# An antibody Fv against a cyanobacterial ArsR family regulator

An arginine stands in a short loop between two strands of the target, a cyanobacterial transcriptional regulator of the ArsR family. This loop, its strands and the nearby helices form the site for an antibody Fv. All structures and binding effects described here are computed, and none has been measured.

Target sequence: MPSSNLSGMLTCFRALSDPIRLNVINLLQEKEMCVGDICLALKIAQPKLSFHLRVLRESGLLQTRQEGRWIYYRLNPLQFQALIESLAQSASD

Starting Fv: VH: EVQLQQSGPELVKPGASVKMSCKASGYTFTSDAIHWVKQKPGQGLEWIGFIRPKKGETKYNEKFKGKATLTSDKSSSTAYMELSSLTSKDSAVYYCARGLGGTDAFGYWGQGTTLTVSS VL: DVLMTQTPLSLPVSLGDQASISCRSSQSLVNDLGNTYLEWYLQKPGQSPKLLIYKVSNRFSGVPDRFSGSGSGTDFTLKISRVEAEDLGVYYCFQGTAFPPTFGGGTKLEIK

In silico complex, binder last:
């Protein structure tokens, strides 16, 4: 159990260790977005962005919803809350 | 029977705007997106964008941002496209199409609206 | 934008012939979830386009079984096993995987 939580947390931190992926996280703060929307906002080619979205999704930091052929990405608040709590413990007295 | 009935032909002068309609029947209007497609004479097809009538979500081909505005009216089951600042390059046949649930393939098309922009 | 290249541009046939139309995309049409949104449309003279095939190989309702679609990745083919007069017109391939969705330039199927 602790090693499972630690492995999942490590995957999340690795997923966050990239400037493109951090920009994606910031962009999704207000609403879900599809790949095309994110490409336009970040001025990144779709194949490159799709790689980064896969890394974030597989880490559990992003969730997906499909409508028709469109995939919408959003932040996973539970996963972010777990990371916040972990970091907060390190910062406390 | 699913039908998409488009408004009639338009002849307009450069600089004007036009708003064309696409009235849907035979299915639940809010269940699927309405897509718009441009066809210039002797040329292929270009995707303009879609509207999802349920919540009014729109997406546009970047080429048509600022040119096309998509709206819908759930009470009349009608989608609209407004084209602004018209030039001769906007002369074309414009189609609406229903995107099938699950795939968004254009399973049903309107008959097309011919727009002629002439000085 | 994803470029969709159709060959040939014009395909003269005799009725009853087999016809084959190629469509190639400038990038893979497999999306993040493994789906491929490649479609074929027929536009007969004076008519709206009509859907024939979706997701590479699925015939739309009412489309005769002489139409078949195949392919993967970047290479796709529409085959008509026995061309009939009602099949004449312009065929378009279409990709809905990448944004924006794009059409091929068309292939005109016509009588020799």
């Amino acid at each position: 159990m602790p090693s499972s939580n630690l492995s999942g947390m490590l995957t999340c931190f690795r997923a966050l260790s990239d400037p493109i992926r951090l920009n994606v996280i910031n962009l999704l703060q207000e609403k879900e977005m599809c790949v095309g929307d994110i490409c336009l906002a970040l001025k990144i080619a779709q194949p490159k962005l799709s790689f980064h979205l896969r890394v974030l999704r597989e880490s559990g930091l992003l969730q997906t919803r499909q409508e028709g052929r469109w995939i919408y990405y959003r932040l996973n608040p539970l996963q972010f809350q777990a990371l916040i709590e972990s970091l907060a413990q390190s910062a406390s007295d | 029977e699913v039908q998409l009935q488009q408004s009639g032909p338009e002849l307009v002068k450069p600089g004007a705007s036009v708003k064309m309609s696409c009235k849907a029947s035979g299915y639940t209007f809010t269940s699927d997106a309405i897509h718009w497609v441009k066809q210039k004479p002797g040329q292929g097809l270009e995707w303009i964008g879609f509207i999802r009538p349920k919540k009014g979500e729109t997406k546009y081909n970047e080429k048509f941002k600022g040119k096309a505005t998509l709206t819908s009216d759930k009470s009349s089951s009608t989608a609209y496209m407004e084209l602004s600042s018209l030039t001769s390059k906007d002369s074309a046949v414009y189609y609406c199409a229903r995107g099938l649930g699950g795939t968004d393939a254009f399973g049903y098309w309107g008959q097309g609206t011919t727009l002629t922009v002439s000085s | 934008d994803v470029l969709m290249t159709q060959t040939p541009l014009s395909l003269p046939v005799s009725l009853g012939d087999q016809a084959s139309i190629s469509c190639r995309s400038s990038q893979s049409l497999v999306n993040d979830l493994g789906n491929t949104y490649l479609e074929w449309y027929l536009q007969k003279p004076g008519q709206s386009p009509k859907l024939l095939i979706y997701k590479v190989s699925n015939r739309f309702s009412g489309v005769p079984d002489r139409f078949s679609g195949s392919g993967s990745g970047t290479d796709f083919t529409l085959k008509i096993s026995r061309v009939e007069a009602e099949d004449l017109g312009v065929y378009y391939c279409f990709q809905g995987t990448a944004f924006p969705p794009t059409f091929g330039g068309g292939t005109k199927l016509e009588i020799k």

Binder residues carry the prefix H: or L: for the heavy or light chain, and target residues carry none. Numbering is sequential along each chain. In the starting model, CDR-H3 and the light chain surround R69, CDR-H2 and CDR-L3 meet W70, and CDR-L1 extends toward S50 and Y73. Each mutant is built on the running best and compared with it.

1. With L:A98->P, in CDR-L3, the predicted hold of the binder on the target is essentially unchanged. Alanine only grazes Q46, and proline does the same. The position appears to tolerate a ring that restricts the backbone without profiting from it, and the starting design remains the running best.

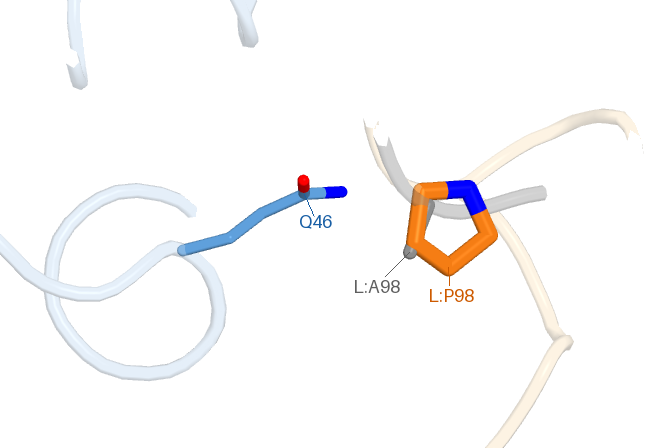
L:A98->P beside Q46, with the old side chain in gray, the new one in orange and target residues in blue. Dashes in these pictures mark polar contacts in a single prediction; some don't hold up in repeat predictions, and the text doesn't count them.

2. H:D104->N, in CDR-H3, seems to diminish predicted affinity sharply. The aspartate lies against R69, shares a backbone hydrogen bond with it and hydrogen-bonds to W70. The mutant cannot be placed reliably on the target. Since asparagine has nearly the same shape, the negative charge beside R69 is probably what matters. The aspartate stays.

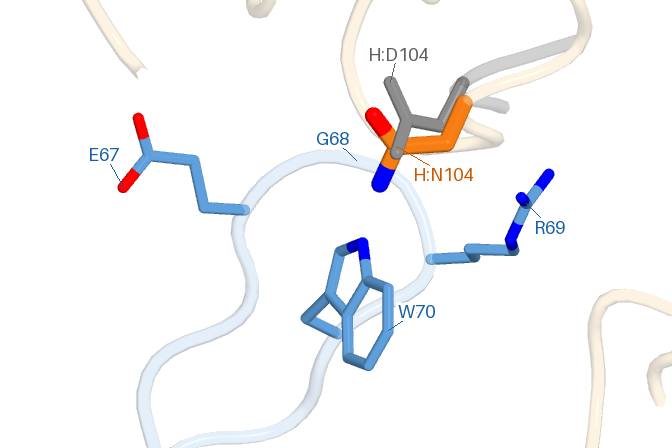
H:D104->N laid onto the earlier pose, with E67, G68, R69 and W70.

3. In silico, the affinity of the H:G102->K mutant is on par with the running best. This CDR-H3 glycine brushes G68 and R69, and lysine adds only a faint contact with Q66. The long, charged side chain presumably finds room at the edge of the interface but no partner. It is not adopted.

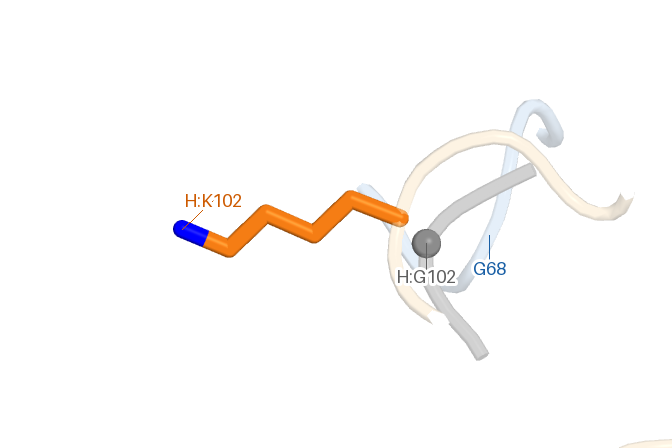
H:G102->K near G68.

4. Our calculations indicate that L:Y37->E, in CDR-L1, favors complex formation. Tyrosine hydrogen-bonds to Q66 and rests against R69. Glutamate gives up the Q66 bond but stays against R69 and forms a salt bridge with it, as L:E39 already does. H:D104 gains contact with G68, while H:T103 and L:G96 lose their backbone hydrogen bonds to R69. The added charge pairing apparently outweighs these losses, and the mutant becomes the running best.

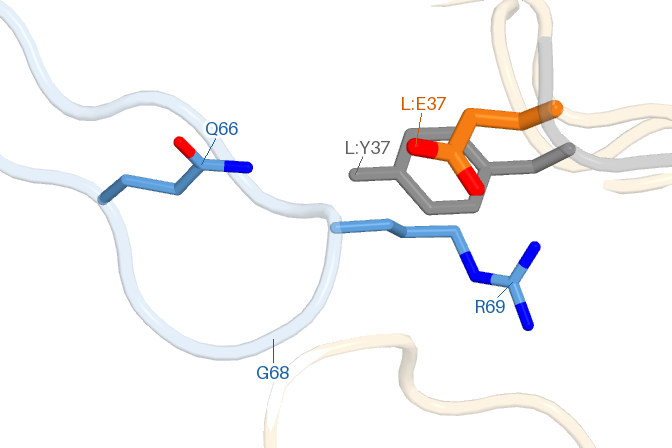
L:Y37->E with Q66, G68 and R69.

5. With H:R52->H in CDR-H2, the binder is predicted to underperform the running best. Arginine lies along E67, forms a salt bridge with it, and hydrogen-bonds to both its backbone and Y72. Histidine, shorter and mostly uncharged, only just reaches E67. The loss of reach and charge is the likely cost, and arginine is retained.

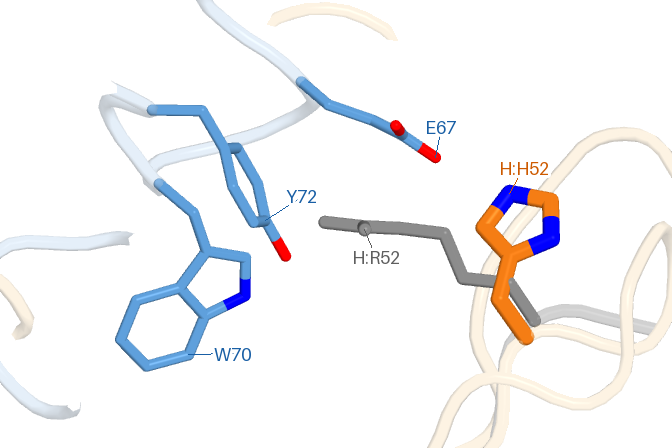
H:R52->H with E67, W70 and Y72.

6. With L:A98->G, the modelled hold on the target tightens. Glycine skims Q46 just as alanine does, and the only other difference is that H:R52 loses its hydrogen bond to the E67 backbone. The contacts do not explain the gain, although extra freedom in the CDR-L3 backbone is one possibility. This mutant is the new running best.

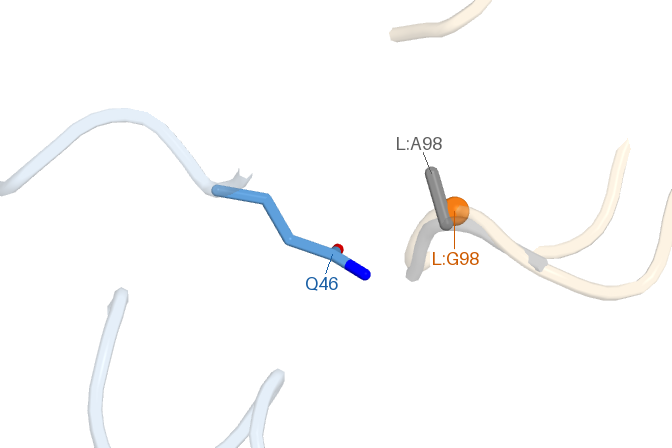
L:A98->G beside Q46.

7. H:G101->S/L:E37->Y/L:G98->A seems to diminish computed affinity greatly. Neither glycine nor serine at H:101, in CDR-H3, makes lasting contact with the target, and L:98 stays marginal to Q46. Tyrosine at L:37 regains the Q66 hydrogen bond at the price of the R69 salt bridge. H:D104 also loses its G68 contact and the salt bridge it makes with R69 in the running best, and L:L33 leaves Q66. Undoing both earlier gains plausibly accounts for much of the decline, but the share due to serine is unknown. The set is discarded.

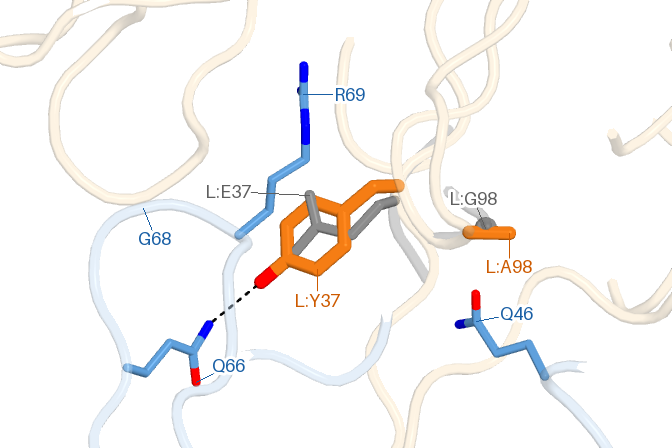
L:E37->Y/L:G98->A with Q46, Q66, G68 and R69.

8. In silico, the affinity of the H:F50->W mutant falls far below that of the running best. Either aromatic residue at this CDR-H2 position lies against W70, but with tryptophan H:E57 no longer rests on Y72. The larger ring may displace its neighbours, although this modest change in contacts hardly explains so large a penalty. Phenylalanine is kept.

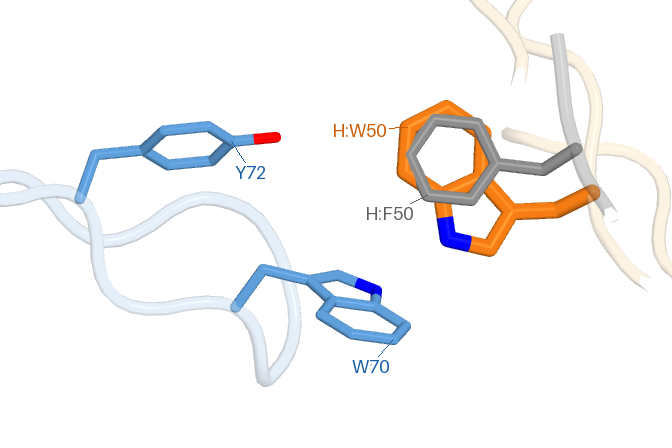
H:F50->W with W70 and Y72.

9. Our calculations indicate that L:D32->L, in CDR-L1, strongly disfavors complex formation. Aspartate hydrogen-bonds to S50 and Y73, lies against Y73 and shares a backbone hydrogen bond with R57. Leucine keeps the backbone bond and contacts R54, R57 and Y73, but its side chain cannot hydrogen-bond. L:Q27 also parts from P47. Nonpolar contact seems a poor substitute for bonds to these hydroxyl-bearing residues, and leucine is dropped.

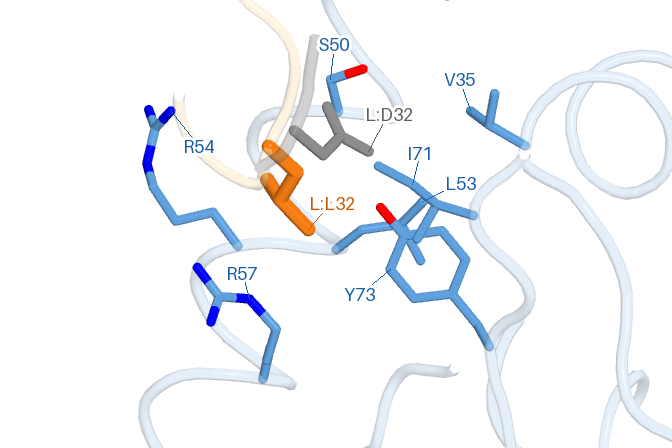
L:D32->L among S50, L53, R54, R57, I71 and Y73.

10. Carrying H:F50->L/H:R52->K/L:D32->E, the binder is expected to underperform the running best by a wide margin. Leucine still meets W70, and lysine preserves the E67 salt bridge and the Y72 hydrogen bond, though it no longer lies along E67. Glutamate at L:32 loses the hydrogen bonds of the shorter aspartate and only grazes S50, R57, I71 and Y73. Elsewhere, H:W47 leaves W70, and H:E57 draws away from E67 and loses its packing with Y72. Each replacement is chemically conservative, and none can be singled out as the cause. None is carried forward.

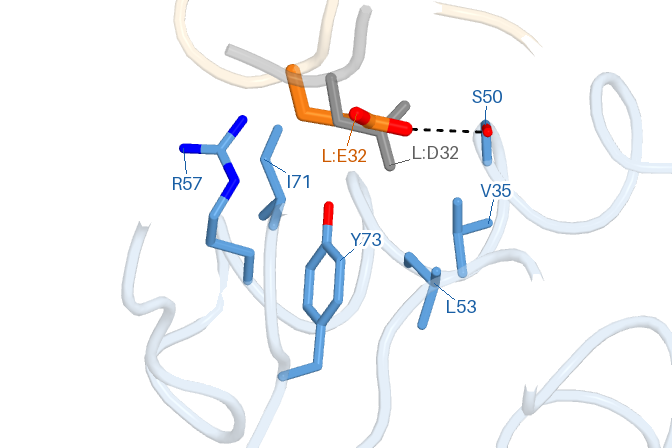
L:D32->E with S50, L53, R57, I71 and Y73.

11. With H:E57->D/L:E39->G/L:F99->M, the predicted hold on the target loosens markedly. In the running best, H:E57 of CDR-H2 rests on Y72 and hydrogen-bonds to it, and L:E39 of CDR-L1 pairs with R69. L:F99 of CDR-L3 lies against G36 and W70 and shares a backbone hydrogen bond with Q46. The mutant yields no dependable model of the complex, so the effects of a shortened acid, a deleted charge and a lost ring cannot be separated. The running best stands.

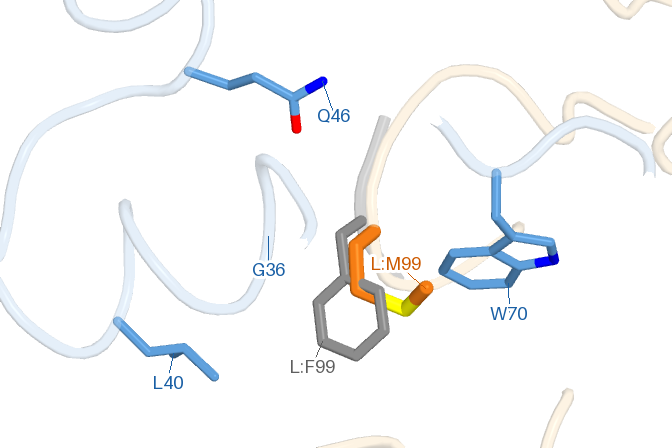
L:F99->M laid onto the earlier pose, with G36, L40, Q46 and W70.

12. L:N31->I, in CDR-L1, seems to weaken predicted affinity substantially. Asparagine sits against I71, whereas isoleucine leaves it and merely brushes Q46. In the heavy chain, hydrogen bonds involving the backbone appear at E67 and R69, but H:R52 loses its bond to Y72, H:E57 its packing with Y72, and H:K59 its contact with C34. Such distant effects suggest that the branched side chain shifts the seating of the whole Fv. Asparagine remains.

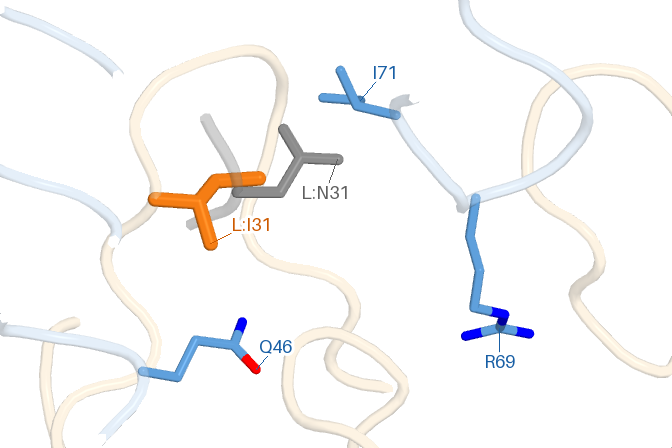
L:N31->I with Q46, R69 and I71.

13. In silico, the affinity of the L:E37->Y mutant declines relative to the running best. Tyrosine recovers its hydrogen bond to Q66, and the backbone bonds from H:T103 and L:G96 to R69 return. However, both L:37 and H:D104 lose their salt bridges to R69, H:D104 leaves G68, and L:L33 leaves Q66. This isolated reversion supports the inference that charge around R69 is worth more than the restored hydrogen bonds. Glutamate is retained.

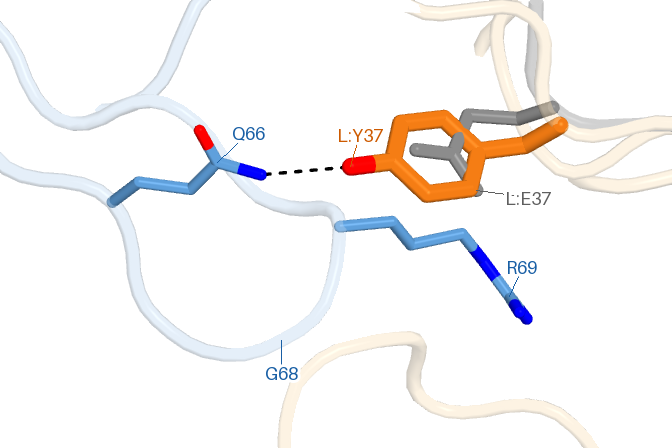
L:E37->Y with Q66, G68 and R69.

14. Our calculations indicate that H:E57->K/L:L33->N/L:E37->Y heavily disfavors complex formation. Lysine turns the like-charge approach to E67 into a salt bridge and still hydrogen-bonds to Y72, but it comes near the positive R65. At L:33 in CDR-L1, leucine lies against Q66 and I71, while asparagine keeps I71 and hydrogen-bonds to R57 and Q66. Tyrosine again trades the R69 salt bridge for a Q66 bond. H:D104 loses its own bridge and its G68 contact, and H:R52 its bond to Y72. The penalty exceeds that of tyrosine alone, so one or both of the other replacements probably contribute. All are set aside.

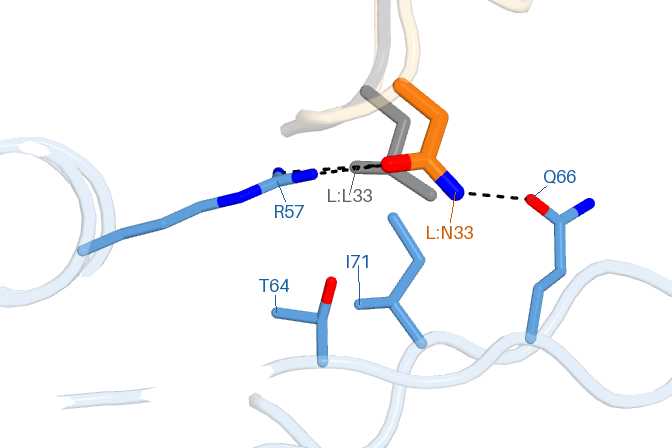
L:L33->N with R57, T64, Q66 and I71.

15. When L:G96->N is introduced in CDR-L3, the binder is predicted to fall well short of the running best. Glycine makes only slight contact with R69, yet the mutant has no trustworthy placement on the target. A side chain here may crowd the arginine, or the loop may need a conformation that glycine adopts more easily. Glycine stays.

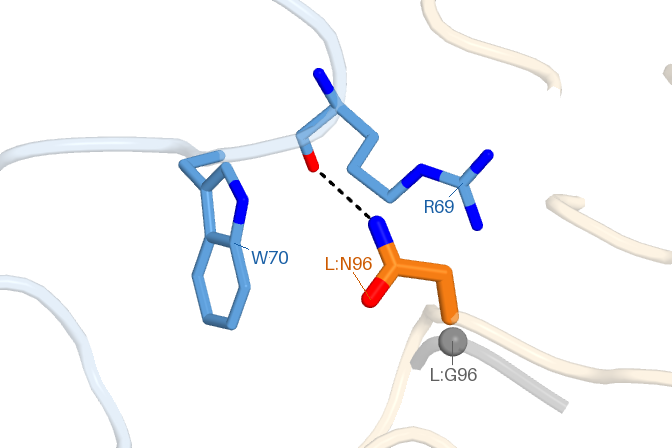
L:G96->N beside R69 and W70.

16. With L:E39->K, the computed hold on the target is much looser. Glutamate forms a salt bridge with R69, and with lysine the binding arrangement becomes too uncertain to describe. The charge reversal presumably replaces attraction with repulsion at the arginine. The running best is unchanged.

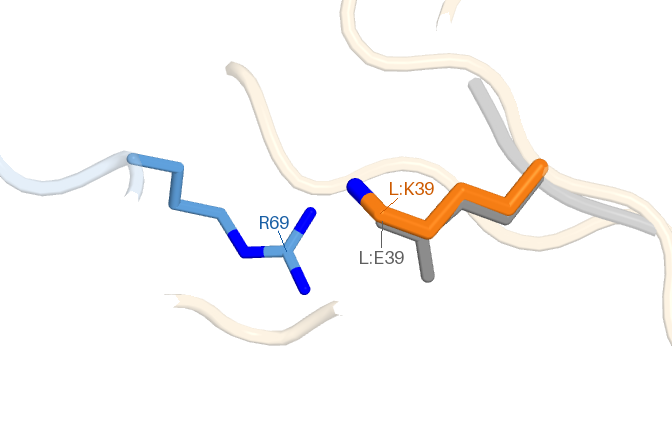
L:E39->K laid onto the earlier pose, beside R69.

17. H:G102->P/L:D32->N/L:L33->A seems to enhance predicted affinity. Proline, like glycine, only skims G68. Asparagine at L:32 keeps the hydrogen bond to Y73, bonds to the backbone of S50, and both lies against and hydrogen-bonds to R54, while the R57 bond and the packing with Y73 disappear. Alanine at L:33 retains I71 but releases Q66, and H:D104 loses contact with G68. The new bonding along the helix may help, as might a stiffer CDR-H3, but no replacement is tested alone. All three are carried forward.

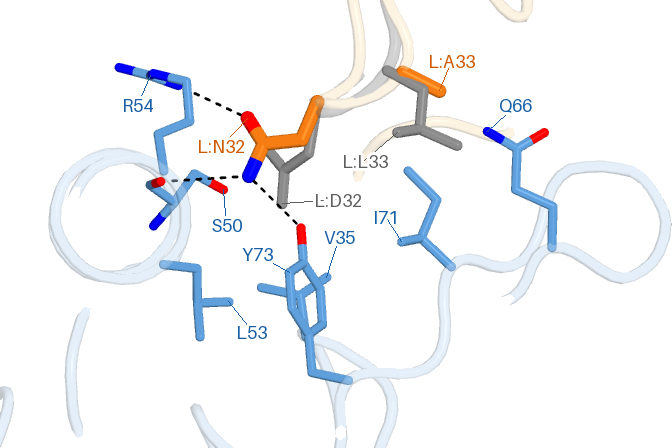
L:D32->N/L:L33->A with S50, L53, R54, Q66, I71 and Y73.

Mutant 17 is the best design overall and differs from the start by H:G102->P/L:D32->N/L:L33->A/L:Y37->E/L:A98->G. It is predicted to bind far better than the starting Fv, although confidence in its modelled interface is only moderate.

Final Fv: VH: EVQLQQSGPELVKPGASVKMSCKASGYTFTSDAIHWVKQKPGQGLEWIGFIRPKKGETKYNEKFKGKATLTSDKSSSTAYMELSSLTSKDSAVYYCARGLGPTDAFGYWGQGTTLTVSS VL: DVLMTQTPLSLPVSLGDQASISCRSSQSLVNNAGNTELEWYLQKPGQSPKLLIYKVSNRFSGVPDRFSGSGSGTDFTLKISRVEAEDLGVYYCFQGTGFPPTFGGGTKLEIK

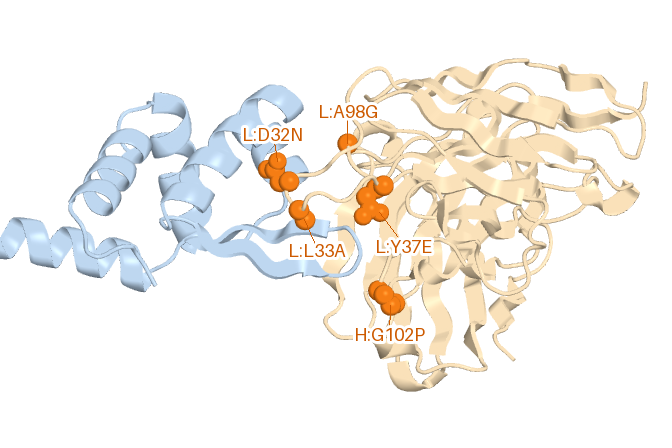
The final complex, with the target in pale blue, the binder in pale orange and the side chains that differ from the start as orange spheres.

The predictions favor, above all, an acidic surround for R69, supplied by H:D104, L:E37 and L:E39, with glycine close by at L:96. At W70 they favor phenylalanine over tryptophan at H:50, in a nonpolar patch shared with H:W47, L:F99 and L:P101. E67 and Y72 are best served by a long, positive side chain such as H:R52. Toward S50, R54 and Y73, the better designs carry a short hydrogen-bonding residue at L:32, with L:N31 against I71. Glycine is preferred at L:98, for reasons the contacts leave open, while H:102 appears permissive. The changes that the predictions disfavor are removing or reversing negative charge near R69, enlarging L:96 or H:50, shortening H:52 to histidine, and placing branched hydrophobic residues at L:31 or L:32.